# Substitutions in an antibody Fv against a Burkholderiaceae sugar ABC transporter ATPase

Target, a sugar ABC transporter ATPase from Burkholderiaceae: MKKLLLLAPAALALAACGSSGPTRDASQPLVYVTSQRTASYITECLESRLSRVQASSVGGSTELAVGSGSDTAYFVTLTPVSAGAVIKVMRPANAPDDPPEPEMRFDIARCAT

Starting Fv, with heavy (HC) and light (LC) chains each numbered sequentially: VH: EVQLQQSGTVLARPGTSVKMSCKASGYTSTISRSHWVKQRPGQGLEWIGSILINKGNTNYKQKFKGKAKLTAVTSASTAYMEVNSLTNEDSAVYYCTRRFRDEDPFYWGQGTLVTVSA VL: DIQMTQTTSSLSASLGDRVTIGCRASQDIYSYLNWYQQKPDGAVRLLIYYADKLYSGVPSRFSGSGSGTHFSLTISNLEQEDIGTYFCHQSVGVVTTFGSGTKLEIK

The predicted pose of the binder on its target:
């Protein structure tokens, strides 16, 4: 005797992909975008808007350590491309929340445009 | 229109320090990075470091860390470089150079000649 | 750091000649390359920026070409005032570096 397996698919859960800020582990970038601004421009812009920025060269990229007191809150890597730069922002484990993440995202967006 | 005016020639003795200046005029923005470049006689151009005029953030080539000190006075649009513990190896022309906007070229000062002799 | 190499340290040419000066970067710098002339008196003058853009007031006999890792400066119809040393300069990030220079003399 054949027995037809029923299909009761019913519940198609709409996964709202977290635009509202799910926390990622430290291995995922906070920000990963391309800008038409040069690495030099973005660096000077971020240095002017943020109070504690240390810039260095790492393998042809620029790395910005954004600090809170003696601790680093964010690392910004600016990798040159033919017409601008790729911006990658990483947050170290146990990083201070200064500047707060929404402020950091705003400053990145301002310096990227 | 934009001019970078550097301080005059310095004759110095070994073991002393020299502080030189680079003033920008003919520009309305206070946001710019001033770079410093060394040229010994008969040699090429060597980058020393940079300073962001409005914030004082510095970057140095490794060999010049502790040897050169960059400072700035934002209201005067002036960058300074102090070179300490002078030896004959420090005898050079020192240039300042700046770029104000992404699309601008680098502007250059006329250079400051430093001669170190006993 | 990005190393800039100018393999020709000096060259002699005659008035009216066409000369080409090369510059090589140790890694991709896209078009973030500038060319400068240093006069015998030490004055530094920008000629070309962004690899091939002629700076205002520079004679059109100067031209730049290249991208990535290989770049050249060409001077056509060489004139007496073209005497000097020519440097390439990368400006891709916060640390900039210069080529060792090519000295140009008129025979």
């Amino acid at each position: 005797m054949k027995k037809l397996l029923l299909l009761a698919p019913a519940a198609l859960a709409l996964a709202a992909c977290g635009s509202s800020g799910p926390t990622r582990d430290a291995s995922q970038p906070l920000v990963y975008v391309t800008s038409q601004r040069t690495a030099s421009y973005i660096t000077e812009c971020l240095e002017s808007r943020l109070s504690r920025v240390q810039a260095s060269s790492v393998g042809g990229s620029t790395e910005l350590a954004v600090g809170s007191g003696s601790d680093t809150a964010y690392f910004v890597t600016l990798t040159p491309v033919s017409a601008g730069a790729v911006i990658k922002v990483m947050r170290p484990a146990n990083a201070p929340d200064d500047p707060p993440e929404p402020e950091m995202r705003f400053d990145i967006a301002r310096c990227a445009t | 229109e934009v001019q970078l005016q550097q301080s005059g020639t310095v004759l110095a003795r070994p073991g002393t320090s020299v502080k030189m200046s680079c003033k920008a005029s003919g520009y309305t923005s206070t946001i710019s990075r001033s770079h410093w470049v060394k040229q010994r006689p008969g040699q090429g151009l060597e980058w020393i470091g940079s300073i962001l005029i409005n914030k004082g953030n510095t970057n140095y080539k490794q060999k010049f860390k502790g040897k050169a000190k960059l400072t700035a006075v934002t209201s005067a649009s002036t960058a300074y470089m102090e070179v300490n513990s002078l030896t004959n190896e420090d005898s050079a022309v020192y240039y300042c150079t700046r770029r104000f906007r992404d699309e601008d070229p680098f502007y250059w000062g006329q250079g400051t000649l430093v001669t170190v002799s006993a | 750091d990005i190393q800039m190499t100018q393999t020709t340290s000096s060259l002699s040419a005659s008035l009216g000649d066409r000369v080409t000066i090369g510059c090589r970067a140790s890694q991709d710098i896209y078009s973030y390359l500038n060319w400068y002339q240093q006069k015998p008196d030490g004055a530094v003058r920008l000629l070309i920026y962004y690899a091939d853009k002629l700076y205002s007031g520079v004679p059109s006999r100067f031209s730049g070409s290249g991208s990535g890792t290989h770049f050249s400066l060409t001077i056509s119809n060489l004139e007496q005032e073209d005497i000097g040393t020519y440097f390439c300069h990368q400006s891709v990030g916060v640390v900039t570096t210069f080529g060792s220079g090519t000295k140009l003399e008129i025979k």

All structures and effects described here are predicted rather than measured, and real binding may differ.

## HC D102N

HC D102, in CDR-H3, hydrogen-bonds to the side chain and backbone of target T38 and rests against T38 and Y41. Asparagine is predicted to make the Fv a far looser binder than the starting design. The variant cannot be placed reliably on the target. Since the two side chains are similar in size, the lost negative charge may be responsible.

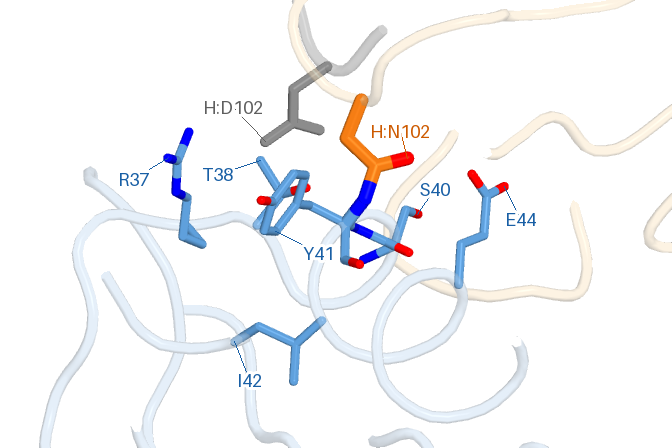
HC D102N (old side chain gray, new orange) near target R37, T38 and Y41 (blue). These views use one predicted model apiece and draw its polar contacts as dashes; the text goes by what most predictions agree on, which may be fewer bonds.

## LC Y30S and V95P

LC Y30, in CDR-L1, covers target loop residues P80–S82 and hydrogen-bonds to the P80 backbone, while LC V95, in CDR-L3, touches target S57. The variant is expected to engage the target much less strongly than the starting design. No dependable complex emerges. Serine may leave the target loop uncovered, or proline may distort CDR-L3.

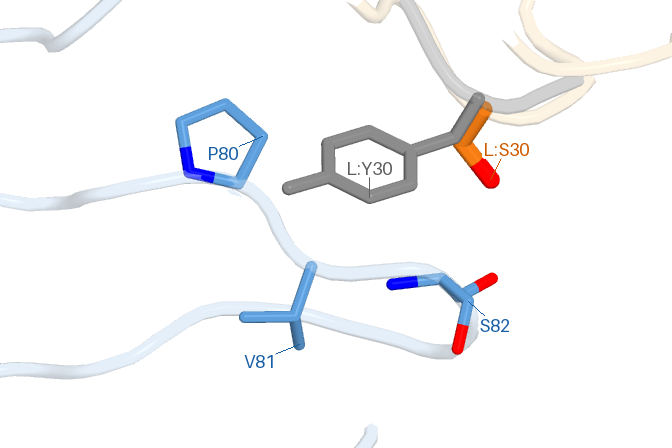
LC Y30S, overlaid on the earlier pose, with target P80, V81 and S82.

## HC N54H and LC V92I

HC N54, in CDR-H2, hydrogen-bonds to target S48, and LC V92, in CDR-L3, contacts target P80. As modelled, this variant binds about as tightly as the starting sequence, which remains the working design. Histidine keeps the hydrogen bond and adds packing against target S48, while isoleucine still meets P80. Both positions seem to tolerate a little more bulk.

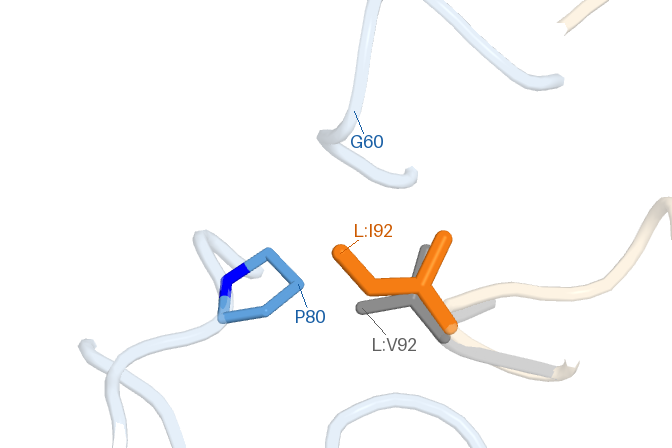
LC V92I beside target G60 and P80.

## HC N54H with LC Y30I and V94I

The histidine substitution opposite target S48 returns, alongside replacements of LC Y30, on target P80–S82, and LC V94, which touches target T43 and T62 from CDR-L3. This variant is the stronger predicted binder and becomes the working design.

LC I94 additionally reaches target strand residues A55 and S56, and HC H54 again bonds to and packs against S48. LC I30 keeps the loop packing but loses the hydrogen bond. Fuller coverage of the strand plausibly helps, although no substitution is tested alone.

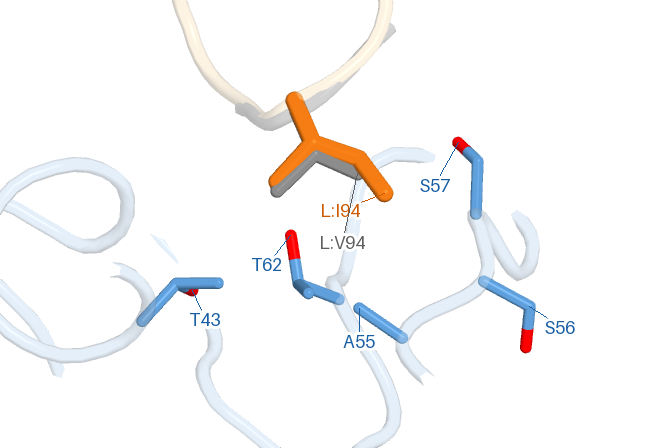
LC V94I among target T43, A55, S56 and T62.

## HC R33W and L52K

HC R33, in CDR-H1, forms salt bridges with target helix residues E44 and E47, and HC L52, in CDR-H2, lies against both. With these substitutions, predicted binding appears greatly diminished. The binder's placement becomes uncertain. Tryptophan cannot pair with the glutamates as arginine does, and the nearby lysine apparently fails to compensate.

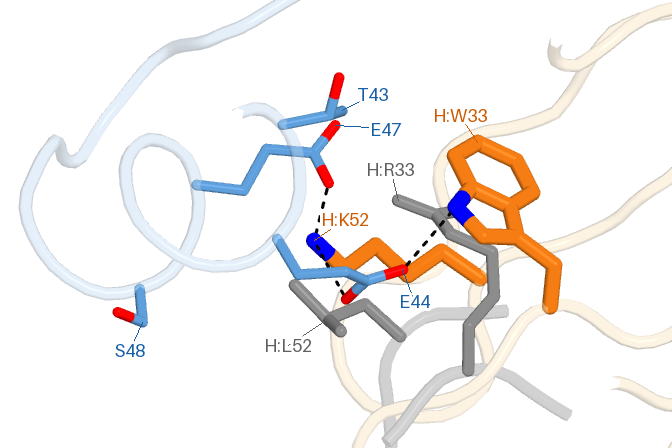
HC R33W and L52K facing target E44 and E47.

## LC I30Y and S31E

LC I30 lies on target P80–S82, while LC S31 has no consistent target partner. Computed binding is improved, and both substitutions enter the working design.

The restored tyrosine regains its hydrogen bond to the target P80 backbone. LC E31 bonds to target S82, while LC Y50 loses its bond to that residue's backbone. This loop seems to favor polar partners in addition to packing, though the two contributions are not separated.

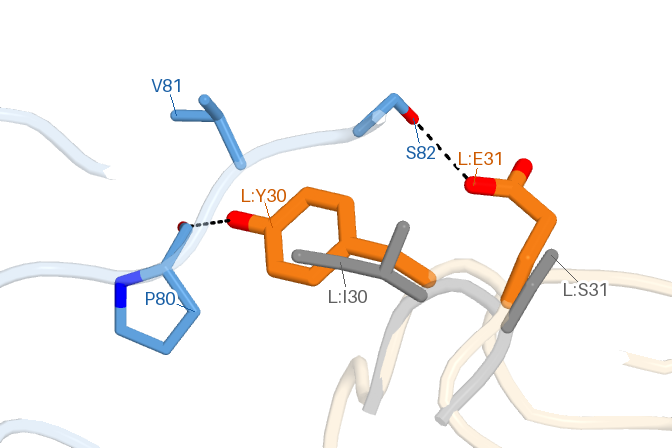
LC I30Y and S31E along target P80, V81 and S82.

## HC S32E with LC Y32F and I94V

HC S32 grazes target E44. LC Y32 contacts target T38 and hydrogen-bonds to the V81 and G84 backbones, while LC I94 meets target T43, A55, S56 and T62. Together, the substitutions are predicted to make a far looser binder than the working design.

No reliable arrangement is found. Possible causes are the missing tyrosine hydroxyl, a negative charge beside target E44, and valine's shorter reach.

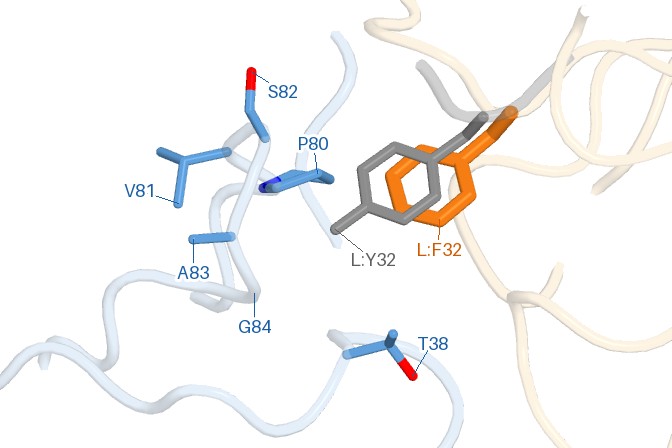
LC Y32F near target T38, V81 and G84.

## HC L52I and R99Y

HC L52 rests on target E44 and E47, and HC R99, in CDR-H3, only brushes target S40. In the prediction, the variant engages the target much less strongly than the working design.

HC I52 retains only the E47 contact, HC Y99 scarcely reaches E44, and HC D102 disengages from target T38. Isoleucine's earlier branching may fit the helix poorly, or tyrosine may displace CDR-H3.

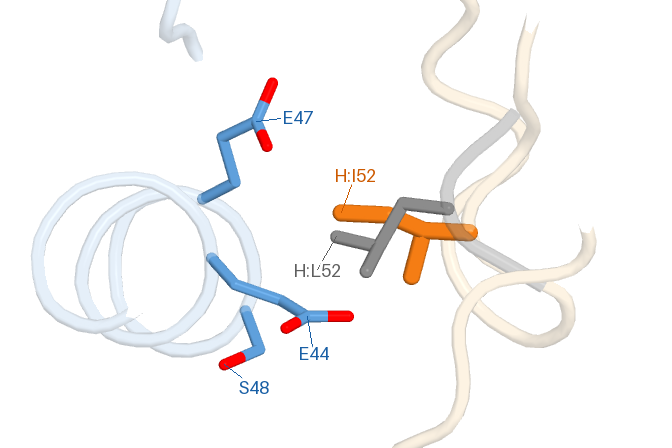
HC L52I beside target E44, E47 and S48.

## LC Y30W and E31Y

LC Y30 and E31 hydrogen-bond to the target P80 backbone and to S82, respectively. This variant is expected to bind less tightly than the working design. Both new rings pack against the loop, but both hydrogen bonds disappear, suggesting that aromatic bulk does not replace polar contacts here.

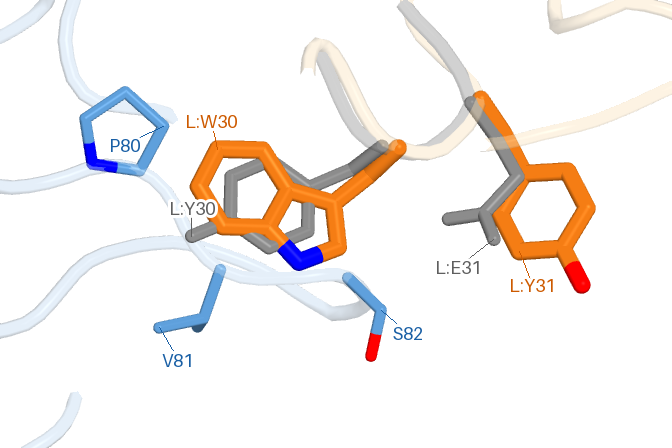
LC Y30W and E31Y with target P80, V81 and S82.

## HC S32V

HC S32, in CDR-H1, makes only marginal contact with target E44. The valine variant is predicted to be neither stronger nor weaker than the working design and is not carried forward. Valine has no persistent target contact, consistent with a peripheral position that accepts a small neutral residue.

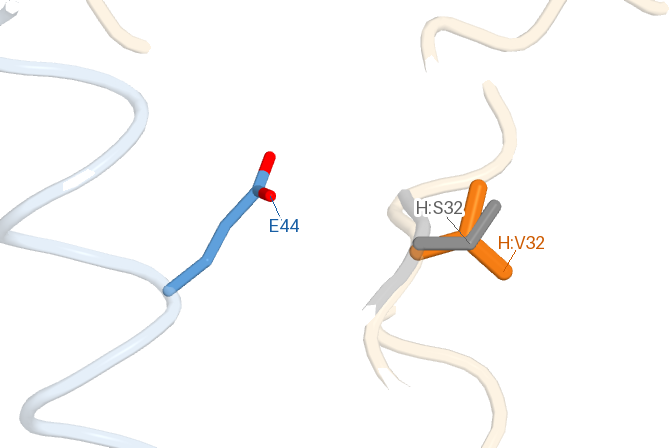
HC S32V near target E44.

## HC R33H and D102R with LC G93D

HC R33 pairs with target E44 and E47, HC D102 contacts target T38 and Y41, and LC G93 skims target S40 and T62. With all three replaced, modelled binding appears sharply diminished.

The complex is too uncertain to assign contacts. Histidine is probably too short and too weakly charged to keep the salt bridges. The charge reversal in CDR-H3 or crowding in CDR-L3 could also contribute.

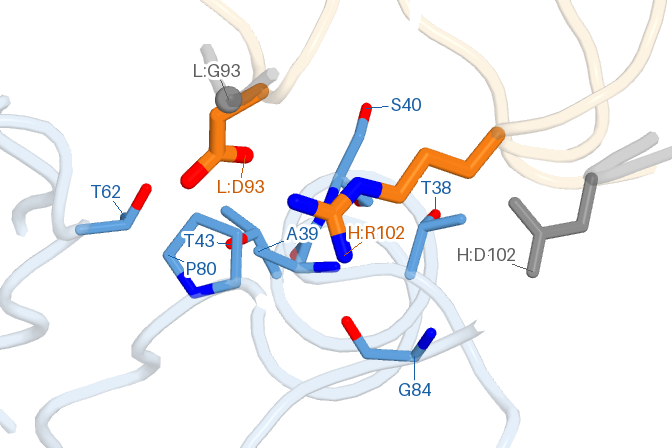
HC D102R and LC G93D, overlaid on the earlier pose, near target T38, S40 and T62.

## HC K55N with LC Y30G and I94L

HC K55, in CDR-H2, lies along target E47 and S48. LC Y30 covers target P80–S82, and LC I94 spans target T43, A55, S56 and T62. Predicted binding under these substitutions is impaired.

HC N55 bonds to the target E47 backbone, and LC L94 trades T43 packing for a backbone hydrogen bond to T62. LC G30, however, hardly reaches the loop, and the bonds from LC E31 to target S82, LC Y32 to V81 and HC H54 to S48 vanish. These losses likely outweigh the new contacts.

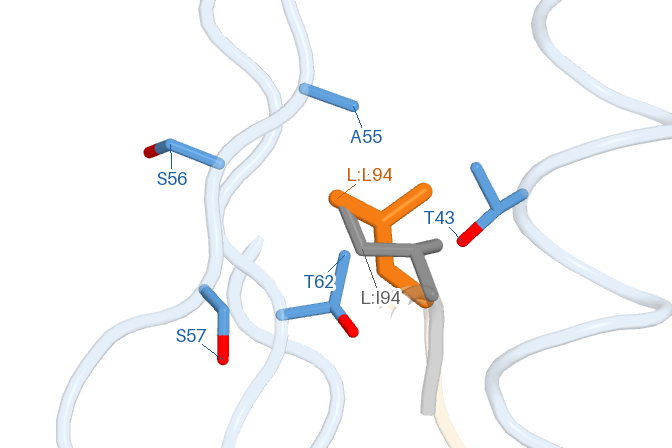
LC I94L among target T43, A55, S56 and T62.

## HC R101I

HC R101, in CDR-H3, has no stable contact with the target. Isoleucine is predicted to make a far tighter binder, and it joins the working design.

HC I101 packs against target helix residues Y41, E44 and C45, and HC R99 gains a hydrogen bond to target S40. A compact hydrophobic side chain probably suits the tyrosine and cysteine surface better than a flexible, charged one. HC D102 loses its contacts with target T38, so these appear dispensable in this setting.

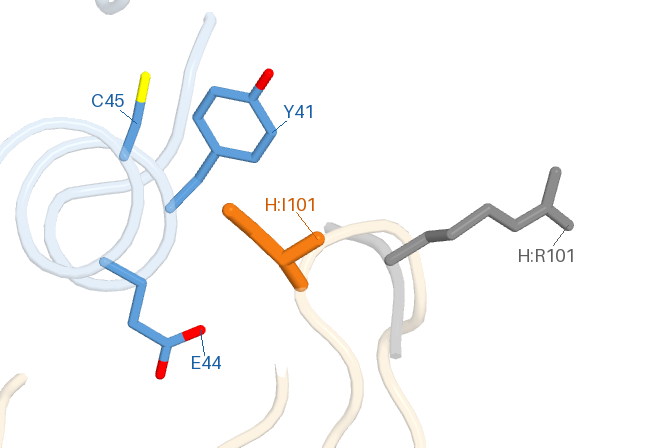
HC R101I beside target Y41, E44 and C45.

## LC I94S

In the working design, LC I94 now rests on target A55 and S56. The serine variant is computed to engage the target much less strongly.

Serine hydrogen-bonds to target S57, but the packing is lost, as is the bond from HC N59 to the target A55 backbone. This single substitution suggests that the strand needs nonpolar bulk more than another polar partner.

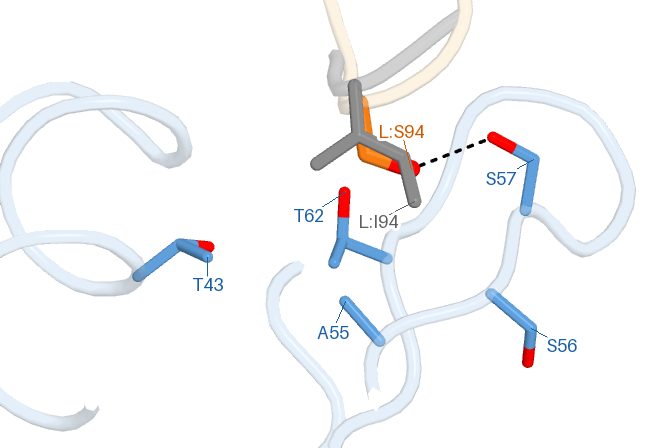
LC I94S near target A55, S56 and S57.

## HC D102V with LC E31Q and G93A

HC D102 now only grazes target R37 and Y41, LC E31 bonds to target S82, and LC G93 lightly touches target S40 and T62. This variant is predicted to bind far less tightly than the working design.

No trustworthy complex results, and the modest contacts at stake do not explain so large a drop. Removing two negative charges or restricting the glycine backbone may matter.

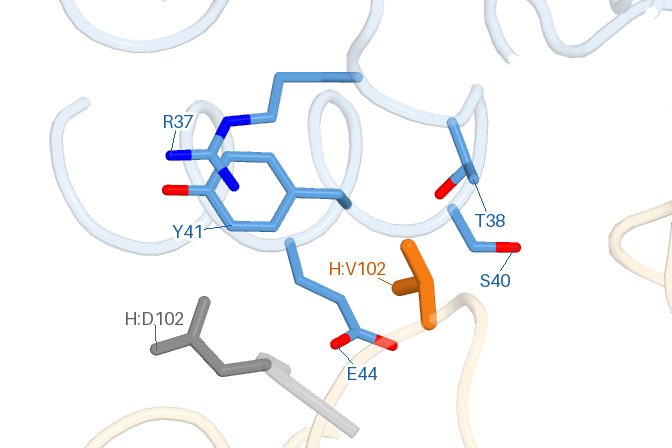
HC D102V, overlaid on the earlier pose, near target R37, T38 and Y41.

## HC I31Y and L52Y

HC I31, in CDR-H1, brushes target E44 and S48, while HC L52 sits against E44 and E47. Compared with the working design, this variant is the weaker predicted binder.

HC Y31 remains peripheral. HC Y52 adds hydrogen bonds to target S48 and the E44 backbone, and HC K55 gains bonds to the helix backbone. However, HC H54 loses its bond to target S48, and HC N57 its bond to E47. The larger ring may disturb its CDR-H2 neighbors.

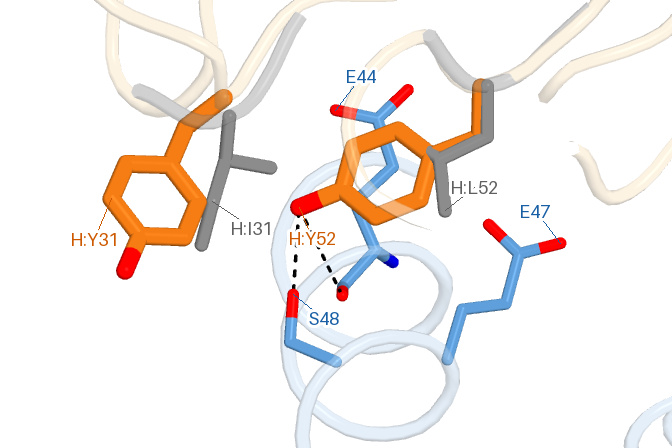
HC I31Y and L52Y facing target E44, E47 and S48.

## Final design: HC N54H and R101I with LC S31E and V94I

The best design, predicted to bind far more tightly than the start, is: VH: EVQLQQSGTVLARPGTSVKMSCKASGYTSTISRSHWVKQRPGQGLEWIGSILIHKGNTNYKQKFKGKAKLTAVTSASTAYMEVNSLTNEDSAVYYCTRRFIDEDPFYWGQGTLVTVSA VL: DIQMTQTTSSLSASLGDRVTIGCRASQDIYEYLNWYQQKPDGAVRLLIYYADKLYSGVPSRFSGSGSGTHFSLTISNLEQEDIGTYFCHQSVGIVTTFGSGTKLEIK

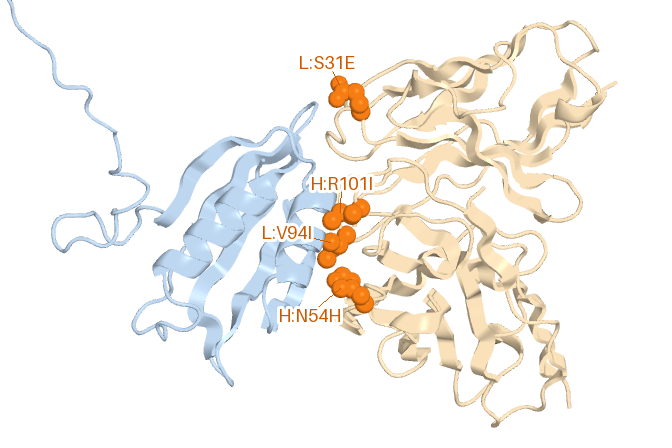
The final complex, with the target pale blue, the binder pale orange and side chains differing from the start as orange spheres.

Along the target helix, the predictions favor a hydrophobic residue at HC 101, where isoleucine against Y41 and C45 gives the clearest isolated gain. Target E44 and E47 are best served by positively charged HC R33 and aliphatic HC L52, with HC H54 and N57 hydrogen-bonding to target S48 and E47.

On the target strand at A55 and S56, they favor nonpolar bulk from LC I94. On the target P80–G84 loop, they favor packing combined with hydrogen bonds, supplied by LC Y30, E31 and Y32.

The predictions argue most directly against serine at LC 94 and, in the starting design, neutralizing HC D102. Combined substitutions also caution against replacing HC R33, L52 or LC G93, and against removing the CDR-L1 tyrosines. New hydrogen bonds seem to offer little when they cost existing packing or neighboring bonds.